Interviewer: The target is a DUF5067 domain-containing protein from an unclassified Nosocomiicoccus, and the binder is a small designed protein.
Target sequence: MKKVYFTIALPVLFLLTGCSNEPVEHSQNSDVSEMRSSVAREEVTDGKQYLENKTAYLRDVNVTILESEVIPMGTYEYQENAQLVITYEVKNKTNEDINPLYGYMIAFDAFQEEENALKRLDVGPTPYMNKYDWALETQLDIIKKDGSLKNIIAYDLRDTETPVTLIASDDVSGDYLGEIIIHVK
Starting binder, our first template: MIKEDRLIIIYEKGFNKLFKQFQLDLKKVLKKEGDSDDLPELIEELEEEFKEEFLKFLDFILKKLDK

Structure prediction before any mutation:
């Protein structure tokens, strides 16, 4: 007996719990020493988010870009696009359930520049290569508070010449925090 | 509080990623096992894997919207 239970619950995203007011930003003033060294930048938690040294320091997560690899056409069976693989690490700073895929996606988007436009790259499938077998099974694992997990994401490249721009965004507001340039050739 | 429209965008990106993985797996099964008596079961297994991952990710997004 064949059972097909594939029903996409796409309408559920439109939960009508109402629109809430956006929170008002608070500035905090402190007389604590301002002579902190650059080593302490990773521990700045007073509400400012920023991108430094390939790490997005957000409210709920820190997301670090660790490695990248270009996957040319013809690398794995049924590959449809050349891809850029990003290896990343997500640290959960909260008591809430957070997984690698969510943490990466709220922090970063990828683009390739064209003459008159900055084109957002599509997220593609995780490449079927032995070195990435671990990633598919773990991308939705729950990260414990103060724990970290690694995963990968693959972007379908528009071309294999133009550098990829990763843009970091504030996890609360979506505001631009900075960018990382990744060369694909 | 994370803005609702940001969570909808994250939902879309996550769904697209998971769905593209399912599409790749389906192409592989149809190409390699298209004539197999096991094809219906193989497709069902892929559909269940995709459904489980998608619902897990959706449940996570829905919990964020409630906060």
């Amino acid at each position: 007996m064949k059972k097909v239970y594939f029903t996409i619950a796409l309408p559920v995203l439109f939960l009508l719990t109402g629109c809430s007011n956006e929170p008002v930003e608070h500035s905090q003033n402190s007389d604590v020493s301002e002579m902190r060294s650059s080593v302490a930048r990773e521990e700045v938690t007073d509400g400012k988010q920023y991108l430094e040294n390939k790490t997005a320091y957000l409210r709920d997560v820190n997301v670090t870009i660790l490695e990248s690899e270009v996957i040319p056409m013809g690398t794995y069976e049924y590959q449809e696009n050349a891809q850029l693989v990003i290896t990343y690490e997500v640290k959960n700073k909260t008591n809430e359930d957070i997984n690698p895929l969510y943490g990466y996606m709220i922090a970063f988007d990828a683009f390739q520049e064209e003459e008159n436009a900055l084109k957002r790259l599509d997220v593609g499938p995780t490449p079927y290569m032995n070195k990435y077998d671990w990633a598919l099974e773990t991308q939705l694992d729950i990260i414990k508070k103060d724990g970290s997990l690694k995963n990968i994401i693959a972007y379908d490249l528009r071309d294999t010449e133009t550098p990829v721009t990763l843009i970091a965004s504030d996890d609360v507001s979506g505001d631009y925090l900075g960018e990382i340039i990744i060369h694909v050739k | 509080m994370i803005k609702e429209d940001r969570l909808i965008i994250i939902y879309e990106k996550g769904f697209n990623k998971l769905f593209k993985q399912f599409q790749l797996d389906l192409k592989k099964v149809l190409k390699k096992e298209g004539d197999s008596d096991d094809l219906p079961e193989l497709i069902e297994e892929l559909e269940e894997e995709f459904k489980e991952e998608f619902l897990k990710f959706l449940d996570f997004i829905l919990k964020k919207l409630d906060k």
Every structure and every binding effect we discuss is computed; none has been measured. True or false: the Lys28→Glu mutant, changed in the binder's first helix, would outperform the template in binding the target.

Designer: False; it is predicted to underperform, so the template stays. Lys28 lies against the target's loop tyrosines, Tyr78 and Tyr128. Glu28 keeps Tyr128, with a hydrogen bond, but loses Tyr78. The pose shifts too, and the binder's Lys31 takes over the salt bridge to the target's Glu77 that Lys32 had made. The likely problem is a negative charge placed near acidic target residues such as Glu77.

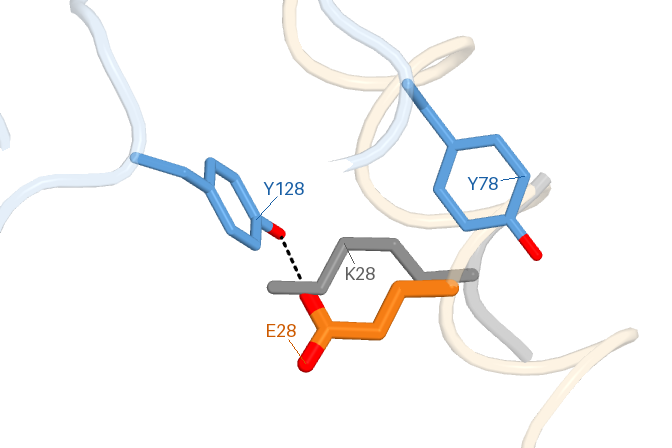
Lys28→Glu on the binder, with the old side chain in gray, the new one in orange and the target's Tyr78 and Tyr128 in blue. In every panel, a dashed line is a polar contact in that particular model; only those that persist from model to model count as bonds in the text.

Interviewer: Summarise the binding consequence of combining Ile10→Lys and Lys31→Arg in the first helix with Phe50→Tyr in the second.

Designer: Greatly reduced binding, by prediction, and the template is kept. Ile10 packs on the target's Tyr102, Met105 and Ile106. Lys10 keeps only Met105, adding a hydrogen bond to its backbone and a salt bridge with Asp109. Those are contacts the binder's Lys13 already makes, and Lys13 now loses its hold on Met105 and sits near the target's Arg120. Arg31 trades packing on Tyr78 for a salt bridge with Glu77, while residue 50 has no steady target contact either way. Putting a charge into a greasy patch may be the main cost, but the three substitutions can't be separated.

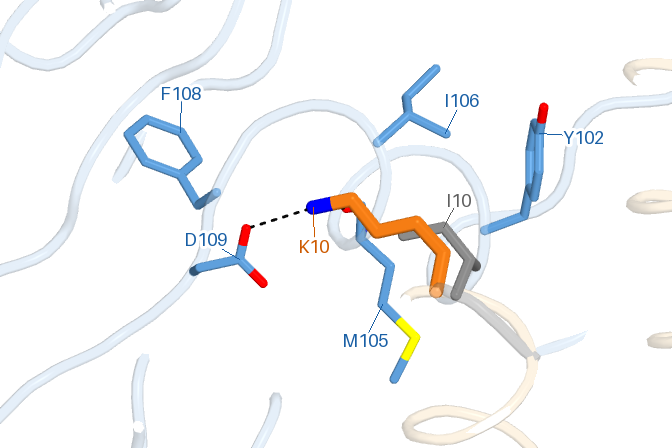
Ile10→Lys on the binder, beside the target's Tyr102, Met105, Ile106, Phe108 and Asp109.

Interviewer: What's the binding verdict on Lys17→Arg, Gln21→His and Pro40→Lys together?

Designer: Unfavorable: much weaker predicted binding, so the template stands. Arg17 looks fine by itself, keeping Lys17's contacts with the target's Met105, Val123, Thr126 and Gln139 and adding Leu101. His21 is poorer: Gln21's hydrogen bonds to Tyr128 and the backbone of Thr126 vanish, as does its packing on Pro125. Residue 40 touches nothing steadily. Nearby, the binder's Lys20 loses its salt bridges with Asp122 and Asp156, and Lys32 loses Glu77. That lost polar pairing may explain the drop, though no single substitution can be blamed.

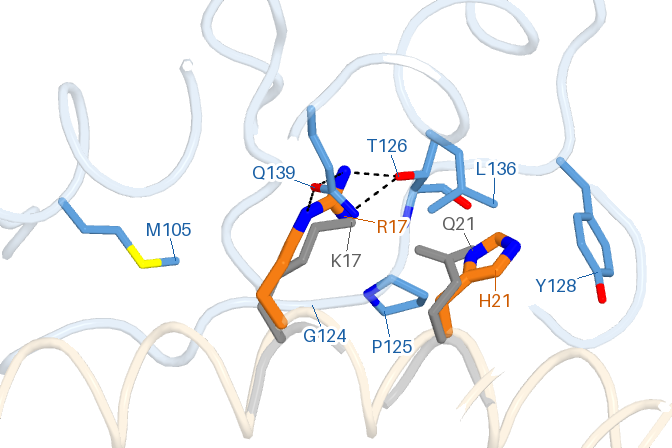
Lys17→Arg and Gln21→His on the binder, near the target's Met105, Gly124, Pro125, Thr126, Tyr128, Leu136 and Gln139.

Interviewer: Which direction does binding move with Glu53→Leu, Leu65→Tyr and Lys67→Glu, all at or near the second helix?

Designer: Nowhere; it is predicted to stay flat, and the template is retained. Glu53 packs on the target's Leu140, and Leu53 oddly makes less of that contact, although the binder's Phe57 picks it up while letting go of Tyr102. Residue 65 has no steady contact before or after. Glu67 ends up near the target's Glu96, a like-charge pairing. These positions are probably too peripheral to matter much.

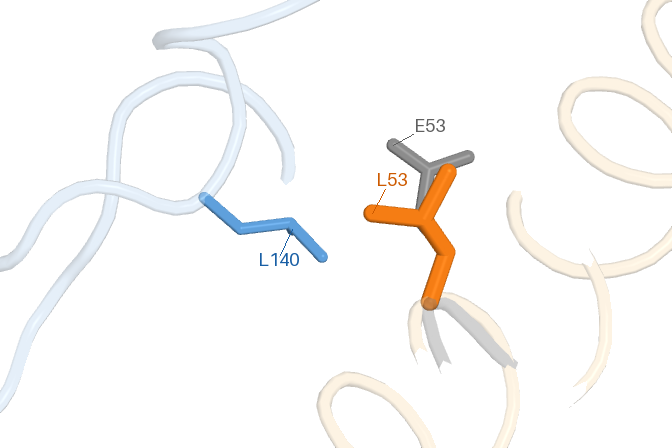
Glu53→Leu on the binder, next to the target's Leu140.

Interviewer: In what direction, if any, would Gly14→Phe, Lys20→Asn and Lys32→Asn, all in the first helix, move binding to the target?

Designer: Downward, according to the prediction, so nothing is carried forward. Phe14 does gain packing on the target's Leu101 and Leu140, where Gly14 offers almost nothing. But Asn20 gives up the salt bridges with Asp122 and Asp156 for a hydrogen bond to the backbone of Val123, and Asn32 swaps its salt bridge with Glu77 for a hydrogen bond to Tyr78. Losing two positive charges opposite acidic residues plausibly outweighs the added grease, though the trio was tested only as a set.

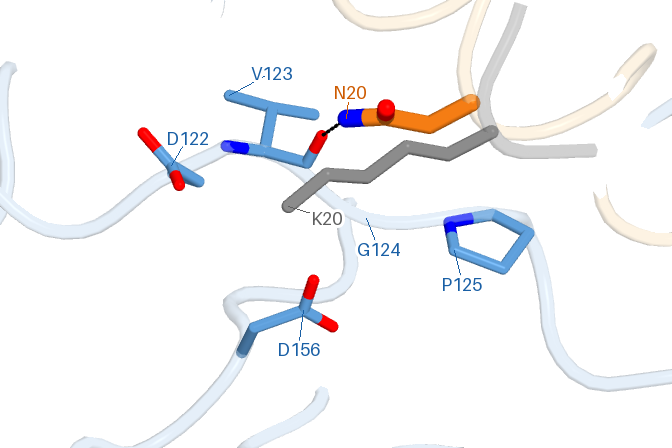
Lys20→Asn on the binder, facing the target's Asp122, Val123, Gly124, Pro125 and Asp156.

Interviewer: Which better describes the Asp66→Glu mutant, changed near the end of the second helix: a stronger binder than the template, or a weaker one?

Designer: Neither; it is predicted to bind equivalently, and the template remains. Neither Asp66 nor Glu66 has a steady target contact, and the charge is the same. The pose shifts a little: the binder's Leu7 gains the target's Tyr102, and Arg6 loses Ser173.

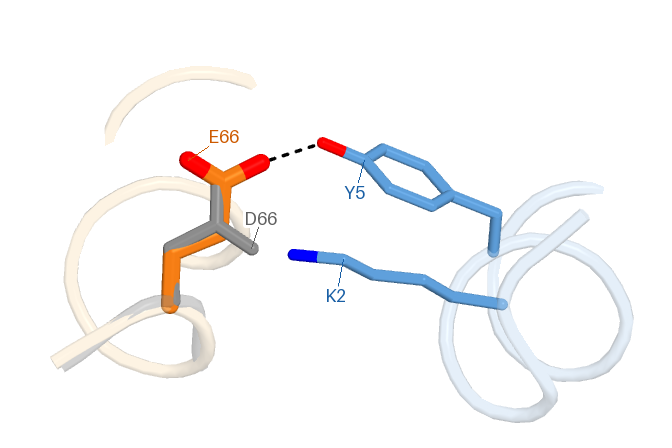
Asp66→Glu on the binder, with the target's Lys2 and Tyr5 drawn.

Interviewer: True or false: the Glu53→Lys mutant would outperform the template in binding the target.

Designer: False; the two are expected to tie, so the template holds. Lys53 packs on the target's Leu140 just as Glu53 does, and the binder's Leu7 and Phe57 gain contacts with Tyr102 and Leu140. Reversing the charge seems to matter little here, presumably because the contact is packing rather than a charge pair.

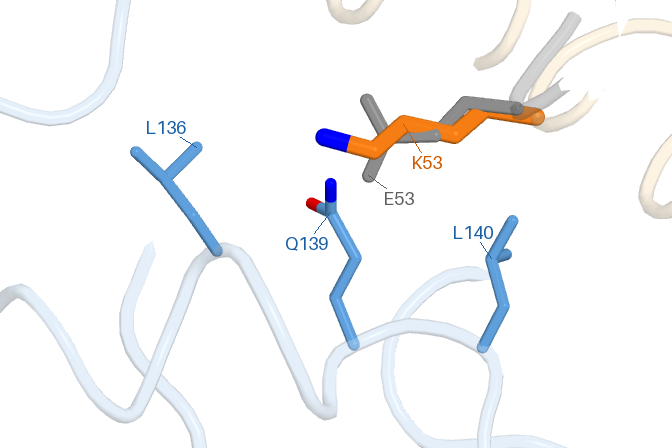
Glu53→Lys on the binder, near the target's Leu136, Gln139 and Leu140.

Interviewer: Summarise the binding consequence of Met1→Leu, Arg6→Asp and Lys31→Arg.

Designer: Reduced binding, the model says, and the template is unchanged. In the first helix, Arg6 hydrogen-bonds to the backbone of the target's Ile106 and packs on Ser173 and Gly174. Asp6 is left with only a faint contact at Gly174. Leu1 and Arg31 essentially reproduce the contacts of Met1 and Lys31. The shorter, oppositely charged side chain at position 6 is the likeliest culprit, but the combination doesn't prove it.

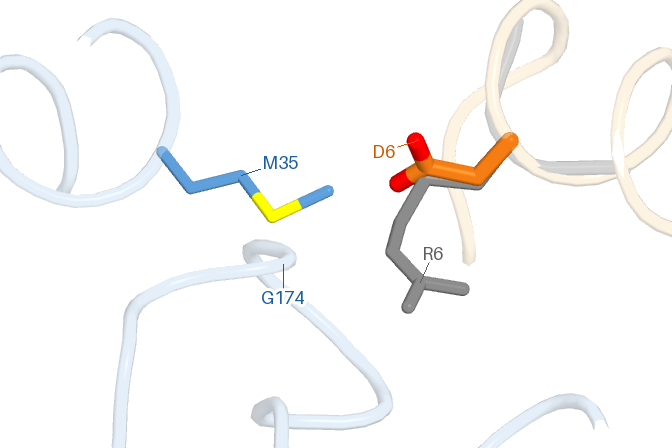
Arg6→Asp on the binder, with the target's Met35 and Gly174.

Interviewer: What's the binding verdict on Lys13→Arg, in the middle of the first helix?

Designer: Indifferent: no real change is predicted, and the template stays. Lys13 packs on the target's Met105, hydrogen-bonds to its backbone and forms a salt bridge with Asp109. Arg13 keeps the packing and the salt bridge but loses the hydrogen bond, and it comes near the target's Arg120. Keeping the positive charge beside Asp109 probably preserves most of what counts.

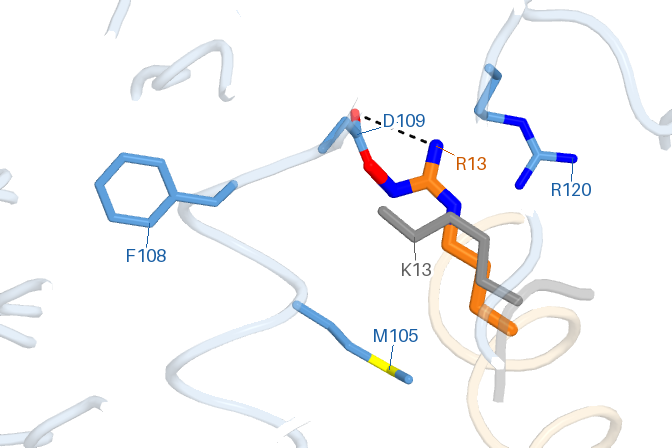
Lys13→Arg on the binder, beside the target's Met105, Phe108, Asp109 and Arg120.

Interviewer: Which direction does binding move with Ile2→Trp, Lys17→Leu and Lys64→His?

Designer: Downward, and by a large predicted margin; the template is kept. Trp2 loses Ile2's packing on the target's Ile106. Leu17 holds on to Val123 alone, giving up Met105 and the hydrogen bonds to Thr126 and Gln139. His64 still packs on Tyr102 and hydrogen-bonds to it, but loses the salt bridge with Glu96. All three positions give something up, so the loss can't be assigned to one; leaving polar partners unmet around position 17 is a reasonable suspect.

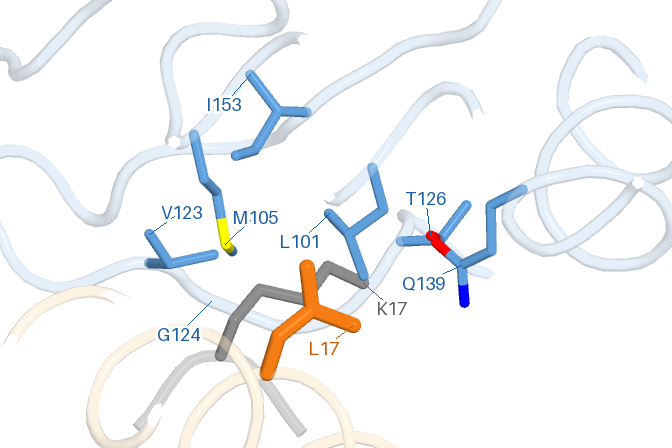
Lys17→Leu on the binder, among the target's Leu101, Met105, Val123, Gly124, Thr126, Gln139 and Ile153.

Interviewer: In what direction, if any, would Glu48→Trp, in the second helix, move binding to the target?

Designer: No direction; it is predicted to stay put, as does the template. Neither side chain has a steady target contact. The pose shifts and the binder's Phe57 loses the target's Tyr102, yet the outcome doesn't register it. A large aromatic brings little if it has nothing to pack against.

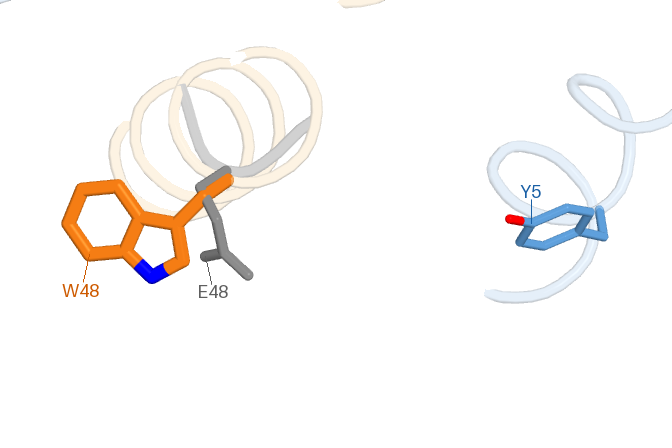
Glu48→Trp on the binder, with the target's Tyr5 drawn.

Interviewer: Which better describes the Lys27→Met mutant, changed in the first helix: a stronger binder than the template, or a weaker one?

Designer: Neither; the computed binding is equivalent, and the template carries on. Lys27 makes a salt bridge with the target's Glu80, whereas Met27 packs on Tyr78. One kind of contact apparently stands in for the other.

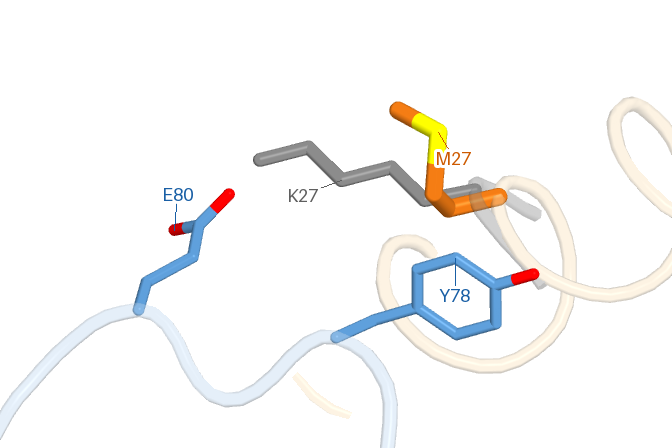
Lys27→Met on the binder, between the target's Tyr78 and Glu80.

Interviewer: True or false: the Lys67→Leu mutant, changed at the binder's last residue, would outperform the template in binding the target.

Designer: False; a tie is predicted, and the template stays in place. Lys67 only grazes the target's Glu96, and Leu67 has no steady contact. The binder's Phe60 moves from Ile98 and Tyr102 to Asn99, while Leu7 gains Tyr102. A chain end with so little contact has little to lose.

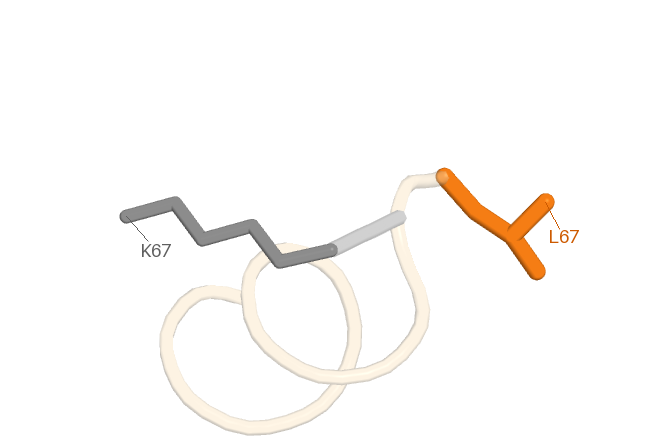
Lys67→Leu on the binder, where no target residue is close enough to be drawn.

Interviewer: Summarise the binding consequence of Tyr11→Trp, Glu44→Phe and Lys51→Arg.

Designer: Unaltered binding, as far as the prediction shows, so the template is retained. Residues 11 and 51 have no steady target contact before or after. Glu44, in the second helix, barely reaches the target's Lys3, and Phe44 packs on Val4 instead. That small greasy contact doesn't translate into a predicted gain.

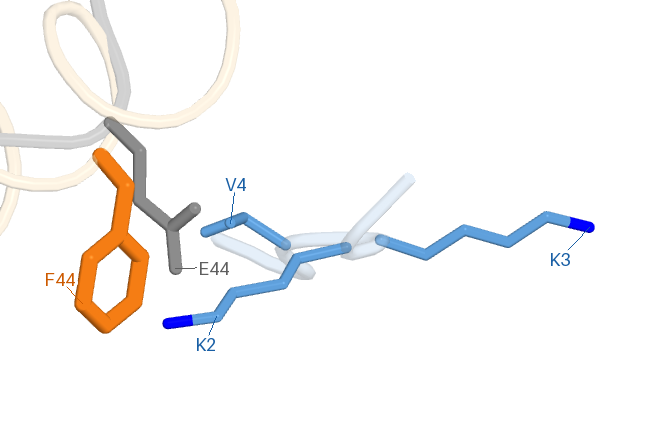
Glu44→Phe on the binder, near the target's Lys2, Lys3 and Val4.

Interviewer: What's the binding verdict on Lys13→Met?

Designer: Indifferent: no real change is expected, and the template remains. Met13 packs on the target's Met105 and Val123 but cannot make Lys13's salt bridge with Asp109. The pose shifts, and the binder's Arg6 forms that salt bridge instead, giving up its packing on Ser173 and Gly174. That substitution of one positive charge for another may be why the loss doesn't show.

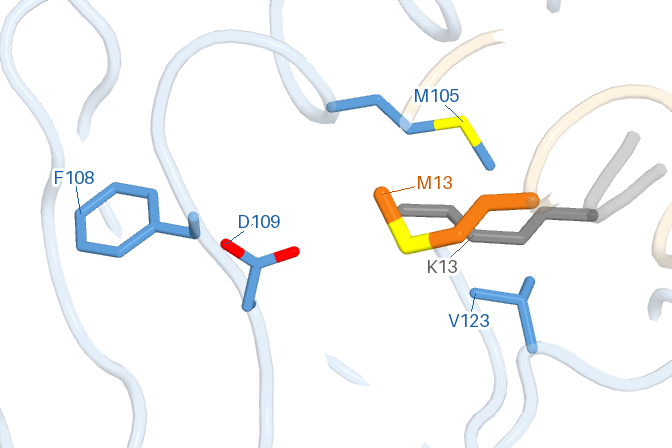
Lys13→Met on the binder, beside the target's Met105, Phe108, Asp109 and Val123.

Interviewer: Which direction does binding move with Phe60→Val, in the second helix?

Designer: Upward, by prediction, and this mutant becomes the new template. Phe60 packs on the target's Asp97, Ile98 and Tyr102; Val60 keeps only Tyr102. Elsewhere the binder's Lys13 gains a hydrogen bond to the backbone of Phe108, Leu18 gains Leu101 and Phe57 gains Leu140, against the loss of Lys20's salt bridge with Asp122 and Ile61's packing on Tyr102. The direct contacts don't explain the gain; perhaps a smaller side chain lets its neighbours settle better.

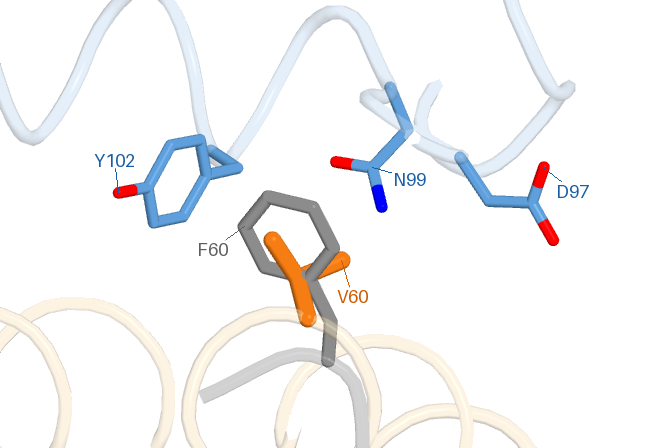
Phe60→Val on the binder, with the target's Asp97, Asn99 and Tyr102.

Interviewer: In what direction, if any, would Ile2→Lys, Lys17→Tyr and Lys28→His move binding, now on the Val60 template?

Designer: Upward again in the prediction, so all three are carried forward. Tyr17 keeps Lys17's hydrogen bonds to the target's Thr126 and Gln139 and its packing on Met105 and Val123, and adds Leu101, Pro125 and Gln139. His28 packs on Glu77, Tyr78 and Tyr128 and hydrogen-bonds to the backbone of Glu77, where Lys28 packs on Tyr78 alone. Lys2 gives up Ile2's light contacts, and the binder's Lys20 regains Asp122. Aromatic rings that also hydrogen-bond suit this mixed surface, though the trio's shares can't be split.

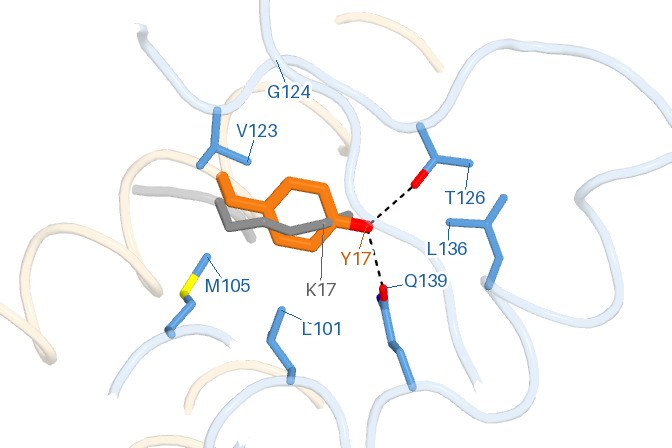
Lys17→Tyr on the binder, among the target's Leu101, Met105, Val123, Gly124, Thr126, Leu136 and Gln139.

Interviewer: So which design finishes best?

Designer: That last mutant, carrying Ile2→Lys, Lys17→Tyr, Lys28→His and Phe60→Val. Its predicted improvement over the starting binder is large, and its modelled interface is confident.
Final binder: MKKEDRLIIIYEKGFNYLFKQFQLDLKHVLKKEGDSDDLPELIEELEEEFKEEFLKFLDVILKKLDK

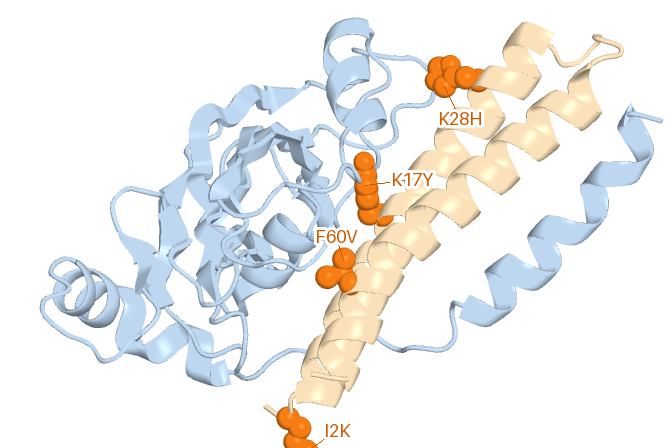
The whole final complex, with the target in pale blue, the binder in pale orange and the side chains that differ from the start as orange spheres.

Interviewer: What, then, does this target want from a binder?

Designer: The predictions favor a first helix that mixes grease with positive charge. Ile10 should probably stay greasy against the target's Tyr102, Met105 and Ile106. Position 17 seems to want an aromatic that can also hydrogen-bond: Tyr came with a gain, Arg and Leu with large losses, always in company. Position 28 favors His over an acid; Glu alone is predicted to hurt there. Arg6 and Lys20 look worth keeping for their backbone and acidic partners, and Gln21 for its polar contacts, though their replacements were never tested alone.

Some contacts look replaceable. Position 13 tolerates Arg or Met, and position 27 tolerates Met. In the second helix, Phe57 and Val60 pack around Tyr102, and the smaller Val is predicted to beat Phe at position 60. Position 53 accepts Glu or Lys. Lys64 pairs with acidic Glu96 and is probably best left alone.

What to avoid is acidic side chains near the target's acidic loops, charge in the greasy patch around Met105, and the hope that bulk at positions with little target contact, such as 48, will add predicted affinity.